User: A tryptophan on a target helix sits against the starting minibinder, with leucines and a phenylalanine nearby. The target is an Actinomycetota COG1399 protein, clustered with ribosomal protein L32p.

Target sequence: MNHSIPLRRPGAEVGDTHEVRAEFSAGPFDLYGRHHEVTKVEAEVGVTRLSEGLHLDVRVVAKVLTACDRTLEPTELELDFGDSEFLSGPNDSEVCVQDWTLDLARYTERALPNEVPMQVFSPGTEPVHPDGDGDEVDPRWRSLDGLFASRS

Starting binder: SEELERYLLILEQAYDTFMDEFPRKPKQAIRHFHEVAMRIARELEKRGRGSIRLDMLLEELLEDEPKARSIAAKILRAMRRALRKLIEEARRQ

In silico complex, binder last:
């Protein structure tokens, strides 16, 4: 479900704040070898009018049903995340804003995979953090040092 | 602007490497991404694009491992935004 939040309000003056609350749907996704069903999403969007733009506050609480990595039993996660951003213009693709309108569903769907823990354990099971072999530095980090050293 | 475009490339590759490495070696991925991000942040500061919010995100990255992917994404967005503005300014000259 698409949930678009207009960020401008007629008659708002500098310093005015308004808040929009929403409940909506987010699609399921697969990540880390398990399936995730998004069972509930609640969001709170705060907008403060500033002299040179808007201050945007987004908070999302999502409930996600997935499986315990050890036992495969159903396990529910509660994920609480958000952003605070200054918007100096009507478009900011980094936070899913176009024409002073926030696509809250798209924002949430882009953010959820980064909020889901890599390992999920039901209560009473202990996580196991796999370490890679040794302390060897991934060659890709060394390649970046070379890019820094390149002359412009 | 060639130098600025290189920083943008470095940032994108660092983020991709971080996201790939983090599940296996979260502490090392955080350390390496932070080092790259700090180098770019210092270059942004030299060019008048420093940010208190960016500095706070960089500190949070080291202190909140469970949220590191989300924090790194916020760092990526802030830096990409700043670098793109600098690149656009350089092209107008």
């Amino acid at each position: 479900m698409n949930h678009s939040i207009p960020l401008r309000r007629p008659g708002a003056e500098v310093g005015d704040t308004h808040e929009v609350r929403a409940e909506f749907s987010a699609g399921p996704f697969d990540l880390y070898g398990r399936h995730h069903e998004v069972t509930k999403v609640e969001a709170e969007v705060g907008v403060t009018r500033l002299s040179e733009g808007l201050h945007l506050d987004v908070r999302v609480v999502a409930k996600v049903l997935t499986a315990c990595d050890r036992t495969l039993e159903p396990t529910e996660l509660e994920l609480d995340f958000g952003d605070s951003e200054f918007l100096s213009g009507p478009n900011d693709s980094e936070v899913c804003v176009q024409d002073w309108t926030l696509d809250l569903a798209r924002y949430t769907e882009r953010a959820l995979p980064n909020e889901v823990p890599m390992q999920v354990f039901s209560p009473g099971t202990e996580p196991v953090h796999p370490d890679g072999d040794g302390d060897e530095v991934d060659p890709r980090w060394r390649s970046l040092d070379g890019l820094f050293a390149s002359r412009s | 602007s060639e130098e600025l475009e290189r920083y943008l490339l470095i940032l994108e590759q660092a983020y991709d490497t971080f996201m790939d490495e983090f599940p296996r070696k979260p502490k090392q991925a955080i350390r390496h991404f932070h080092e790259v991000a700090m180098r770019i942040a210092r270059e942004l500061e030299k060019r008048g694009r420093g940010s208190i919010r960016l500095d706070m995100l960089l500190e949070e990255l080291l202190e909140d491992e469970p949220k590191a992917r989300s924090i790194a994404a916020k760092i990526l967005r802030a830096m990409r935004r700043a670098l793109r503005k600098l690149i656009e300014e350089a092209r107008r000259q």

How do they fit together?

Reply: That tryptophan is W141. With L144, L147 and F148, it forms a hydrophobic patch covered by binder helices 1 and 2. Helices 3 and 4 face the target's acidic D83, E85, D92 and E94. All structures and outcomes here are predictions, and real binding may differ.

User: What does R39D do in helix 2?

Reply: It ranks about the same. The aspartate gives up the salt bridge to target D145 but still rests on F148, so that bridge appears dispensable. The starting design remains the parent.

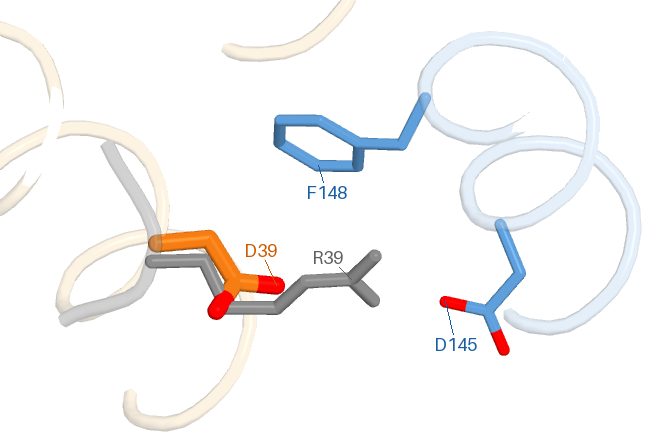
R39D beside target D145 and F148, with the old side chain gray, the new one orange and target residues blue. Only one of the repeated predictions is pictured each time, with dashes for its possible hydrogen bonds; a bond that most other predictions lack is treated as absent in the text.

User: And R6K in helix 1?

Reply: The ranking is essentially unchanged, and the parent stays. R6 hydrogen bonds to target S152 and the backbone of L147 and S150. Lysine reaches the backbone of F148 and S150, apparently an adequate substitute.

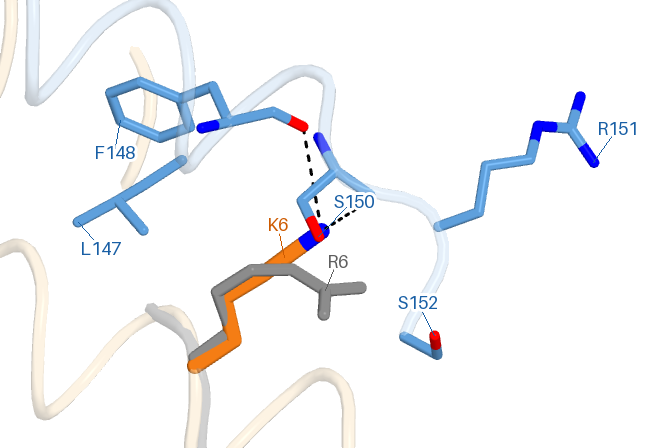
R6K with target L147, F148 and S150 to S152.

User: How does R80F fare in helix 4?

Reply: It is a poorer predicted binder and is dropped. Phenylalanine cannot replace the arginine's salt bridge to target E94, a plausible cause, though the variant's placement is too uncertain to show new contacts.

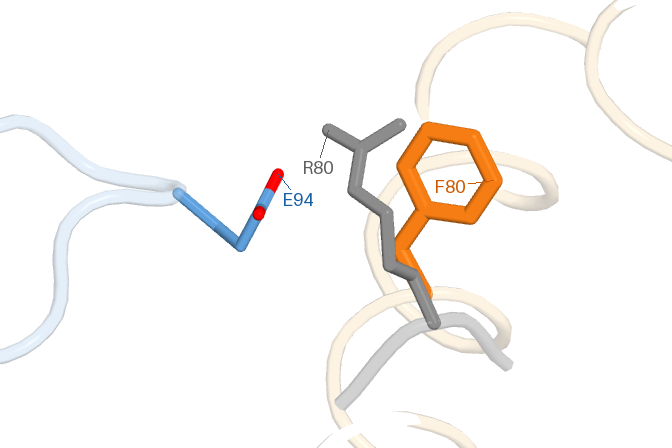
R80F near target E94.

User: What about R6Y/R69Q/R77K?

Reply: This variant ranks worse, has no reliable docking position and is set aside. In the parent, R6 holds the end of the target's hydrophobic helix, R69 hydrogen bonds to target Y32 and the backbone of P113 and V116, and R77 pairs with target D83 and E85. Disturbing any of these could be responsible.

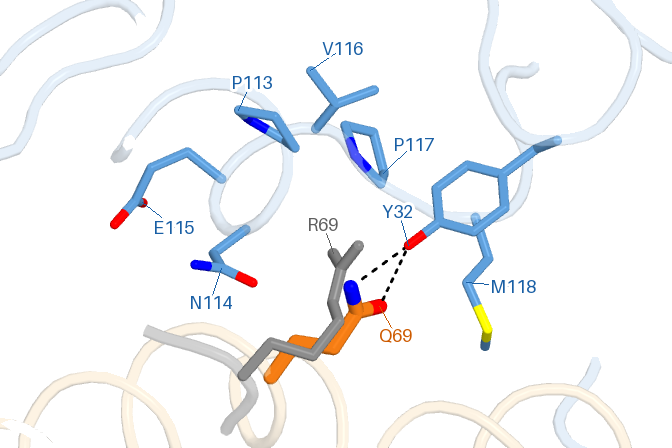
R69Q with target Y32 and P113 to M118.

User: What happens with Q13M/R53K?

Reply: The pair outperforms the parent in silico and replaces it. In helix 1, Q13 touches only target L144, whereas methionine also reaches L147. In helix 3, K53 keeps the arginine's links to target E85 and the S84 backbone but loses D83. Wider nonpolar coverage may explain the gain, although neither change is tested alone.

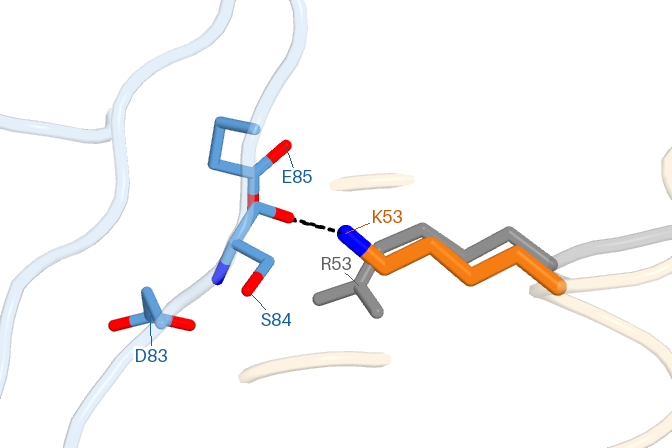
R53K beside target D83, S84 and E85.

User: How about P26Y/K67R?

Reply: It ranks far worse, so the parent stands. P26 only grazes target D133, and the loop residue K67 pairs with target E115. The variant cannot be placed with confidence, leaving the cause open. Losing proline at the start of helix 2 might alter the binder's shape.

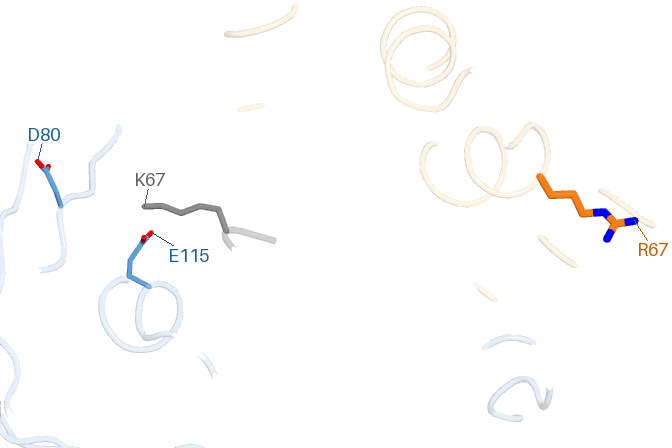
K67R laid onto the parent's pose, with target D80 and E115.

User: And E3Y/Q28L/R81N?

Reply: These changes are expected to hurt greatly and are discarded. The parent's E3 hardly meets target R151, Q28 contacts target D133, and R81 forms salt bridges with target E85 and D92. Losing those bridges is a reasonable suspect, but no dependable pose emerges to check it.

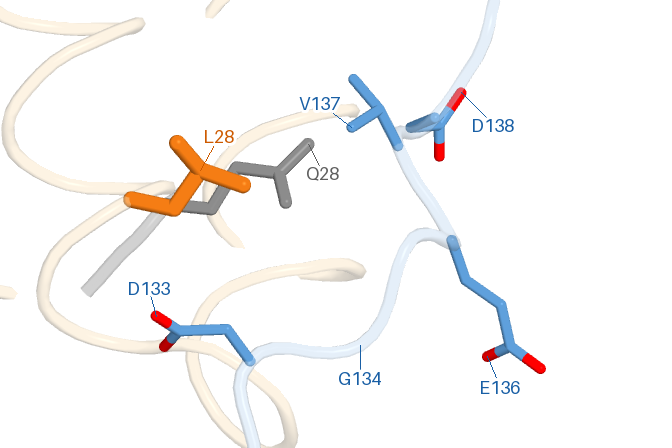
Q28L near target D133, G134 and E136 to D138.

User: What comes of T17I/E21N/D64N?

Reply: This is a better predicted binder and becomes the parent. In helix 1, T17 lies against target R140 and W141, and the larger isoleucine adds D138 and L144. E21 hydrogen bonds to W141 but puts a negative charge near D138, while neutral asparagine hydrogen bonds to D138 instead. Loop position 64 has no stable contact either way. Fuller packing and less repulsion may both contribute, despite binder F18 and H32 each losing a contact with W141.

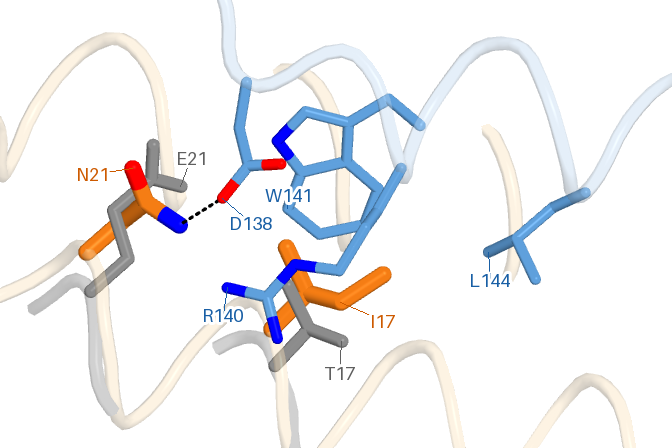
T17I and E21N with target D138, R140, W141 and L144.

User: What does K67R/R80N do?

Reply: It underperforms in silico and is not kept. R67 preserves the salt bridge to target E115, but the short, neutral N80 scarcely reaches target E94. Together with R80F, this suggests that position 80 benefits from a long, positive side chain, though K67R may share the blame.

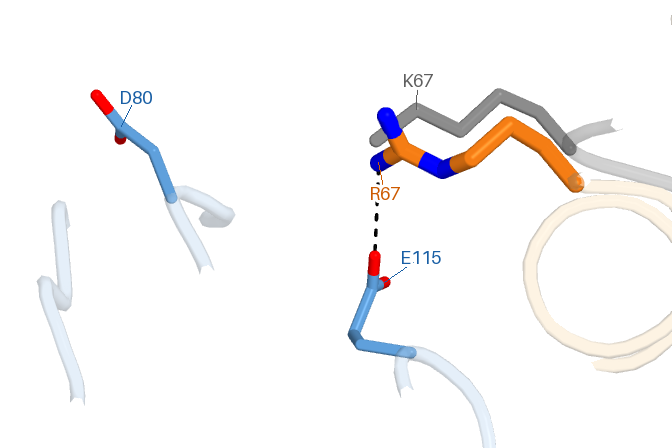
K67R with target D80 and E115.

User: And I52E in helix 3?

Reply: It ranks better and is carried forward. Neither side chain makes a lasting target contact, so the effect is probably indirect. Binder K53 regains its bridge to target D83, and binder K74 now leans on D83 too. Target Y32 trades a hydrogen bond with binder R69 for one with the binder's M19 backbone. The contacts do not reveal why these shifts occur.

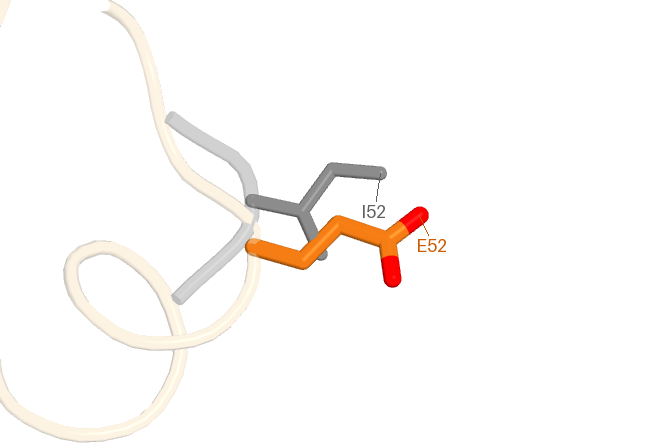
I52E, with no target residue close enough to be drawn.

User: How does A29L/R77E compare?

Reply: It is a much poorer predicted binder, and the parent is retained. In helix 2, leucine packs against target W141, which alanine only brushes, but binder K25 and H32 lose contacts with target E136 and V137. E77 turns a salt bridge with target D83 into a meeting of like charges. Repulsion likely matters, and crowding by leucine may add to it.

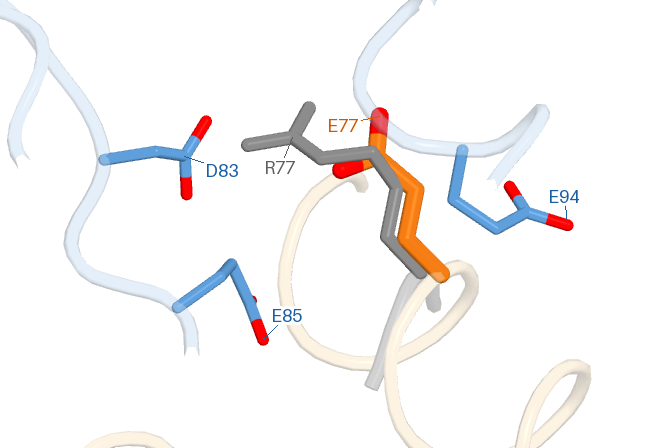
R77E among target D83, E85 and E94.

User: What about I10V/R77S?

Reply: The variant ranks worse and is left behind. I10 spans target L144, L147 and F148, while the smaller valine misses L144. Serine hydrogen bonds to target E94 but gives up the arginine's bridge to D83. Either shortened side chain could account for the decline.

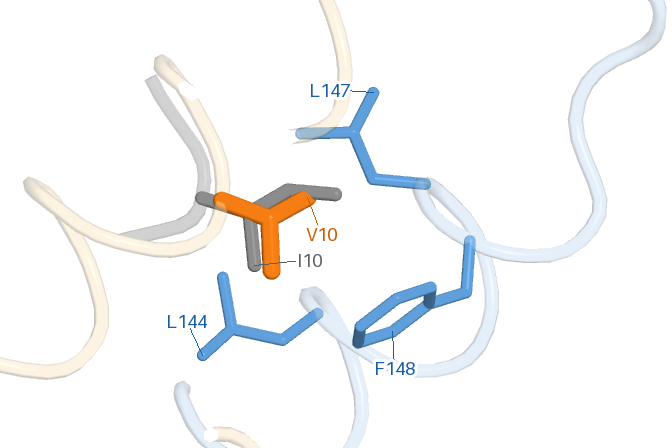
I10V against target L144, L147 and F148.

User: And R39K/K53E/K67N?

Reply: The trio underperforms badly in silico and is dropped. K39 keeps the contacts with target D145 and F148. E53, however, loses the links to target D83, S84 and E85, and N67 lets go of target E115. Since position 39 tolerates even aspartate, the two lost lysines are the likelier cause.

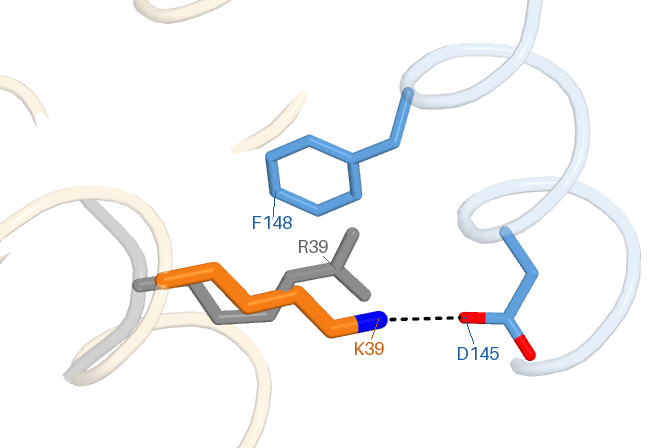
R39K beside target D145 and F148.

User: What does R81Y do?

Reply: It is expected to hurt considerably, so R81 stays. Arginine bridges target E85 and D92, whereas tyrosine finds no consistent partner. As a lone change, it is good evidence that this acidic spot favors a positive side chain.

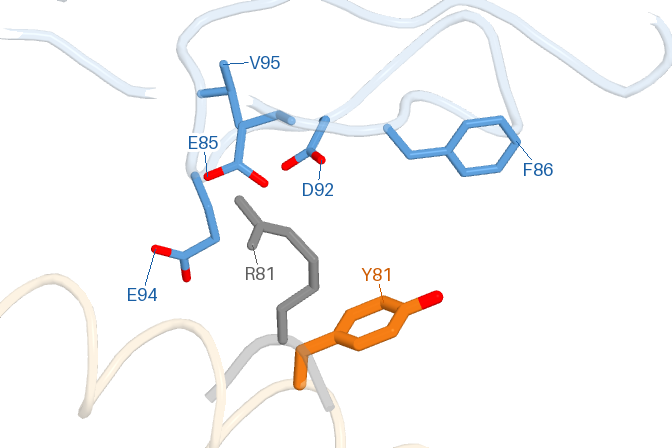
R81Y with target E85, F86, D92, E94 and V95.

User: How does P23F/Q28N/S70T fare?

Reply: It ranks far worse and is not adopted. P23 lies against target Y32 and M118, while phenylalanine keeps only M118. Q28 skims the target's D135 to V137 loop, and N28 makes a backbone hydrogen bond to D133. T70 retains serine's hydrogen bond to target E115 and adds one to the N114 backbone. Binder K53 and K74 both lose target D83. Replacing proline may shift the fit, but these mixed contacts do not settle the cause.

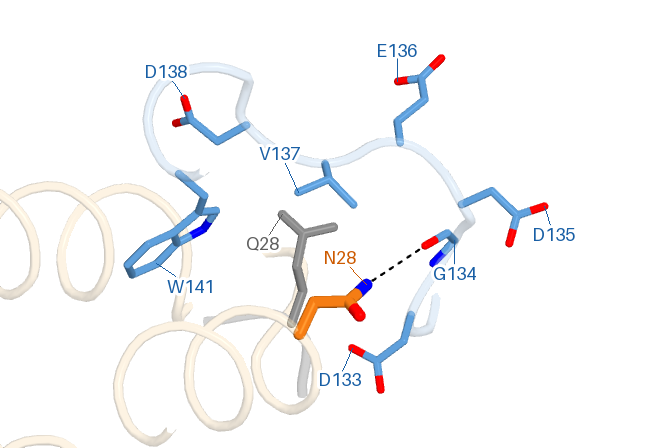
Q28N with target D133 to D138 and W141.

User: Which design is best overall, and what does this target want?

Reply: The best carries Q13M/T17I/E21N/I52E/R53K/D64N. It ranks far better than the start, with a confidently predicted interface.

Its sequence: SEELERYLLILEMAYDIFMDNFPRKPKQAIRHFHEVAMRIARELEKRGRGSEKLDMLLEELLENEPKARSIAAKILRAMRRALRKLIEEARRQ

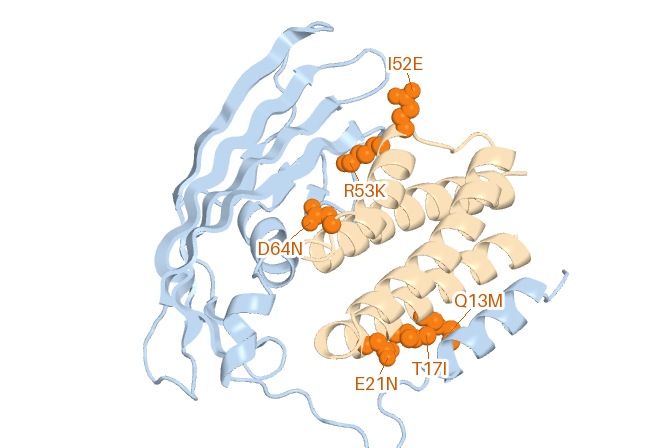
The final complex, with the target pale blue, the binder pale orange and side chains that differ from the start as orange spheres.

The predictions favor nonpolar coverage of target W141, L144, L147 and F148, supplied by binder I10, M13 and I17, with Y7, V36 and I40 alongside. Near target D138, neutral N21 appears to fit well. The target's acidic D83, E85, D92 and E94 favor long, positive side chains at binder positions 53, 77, 80 and 81, with the clearest evidence for R80 and R81. Binder K67 and R69 hold the target's P113 to V116 stretch, and E52 seems to help indirectly.

Position 6 accepts lysine, and position 39 can do without its positive charge. The predictions argue against acidic or neutral replacements facing the acidic patch and, less certainly because the changes come in groups, against shrinking I10 or replacing the binder's P23 and P26.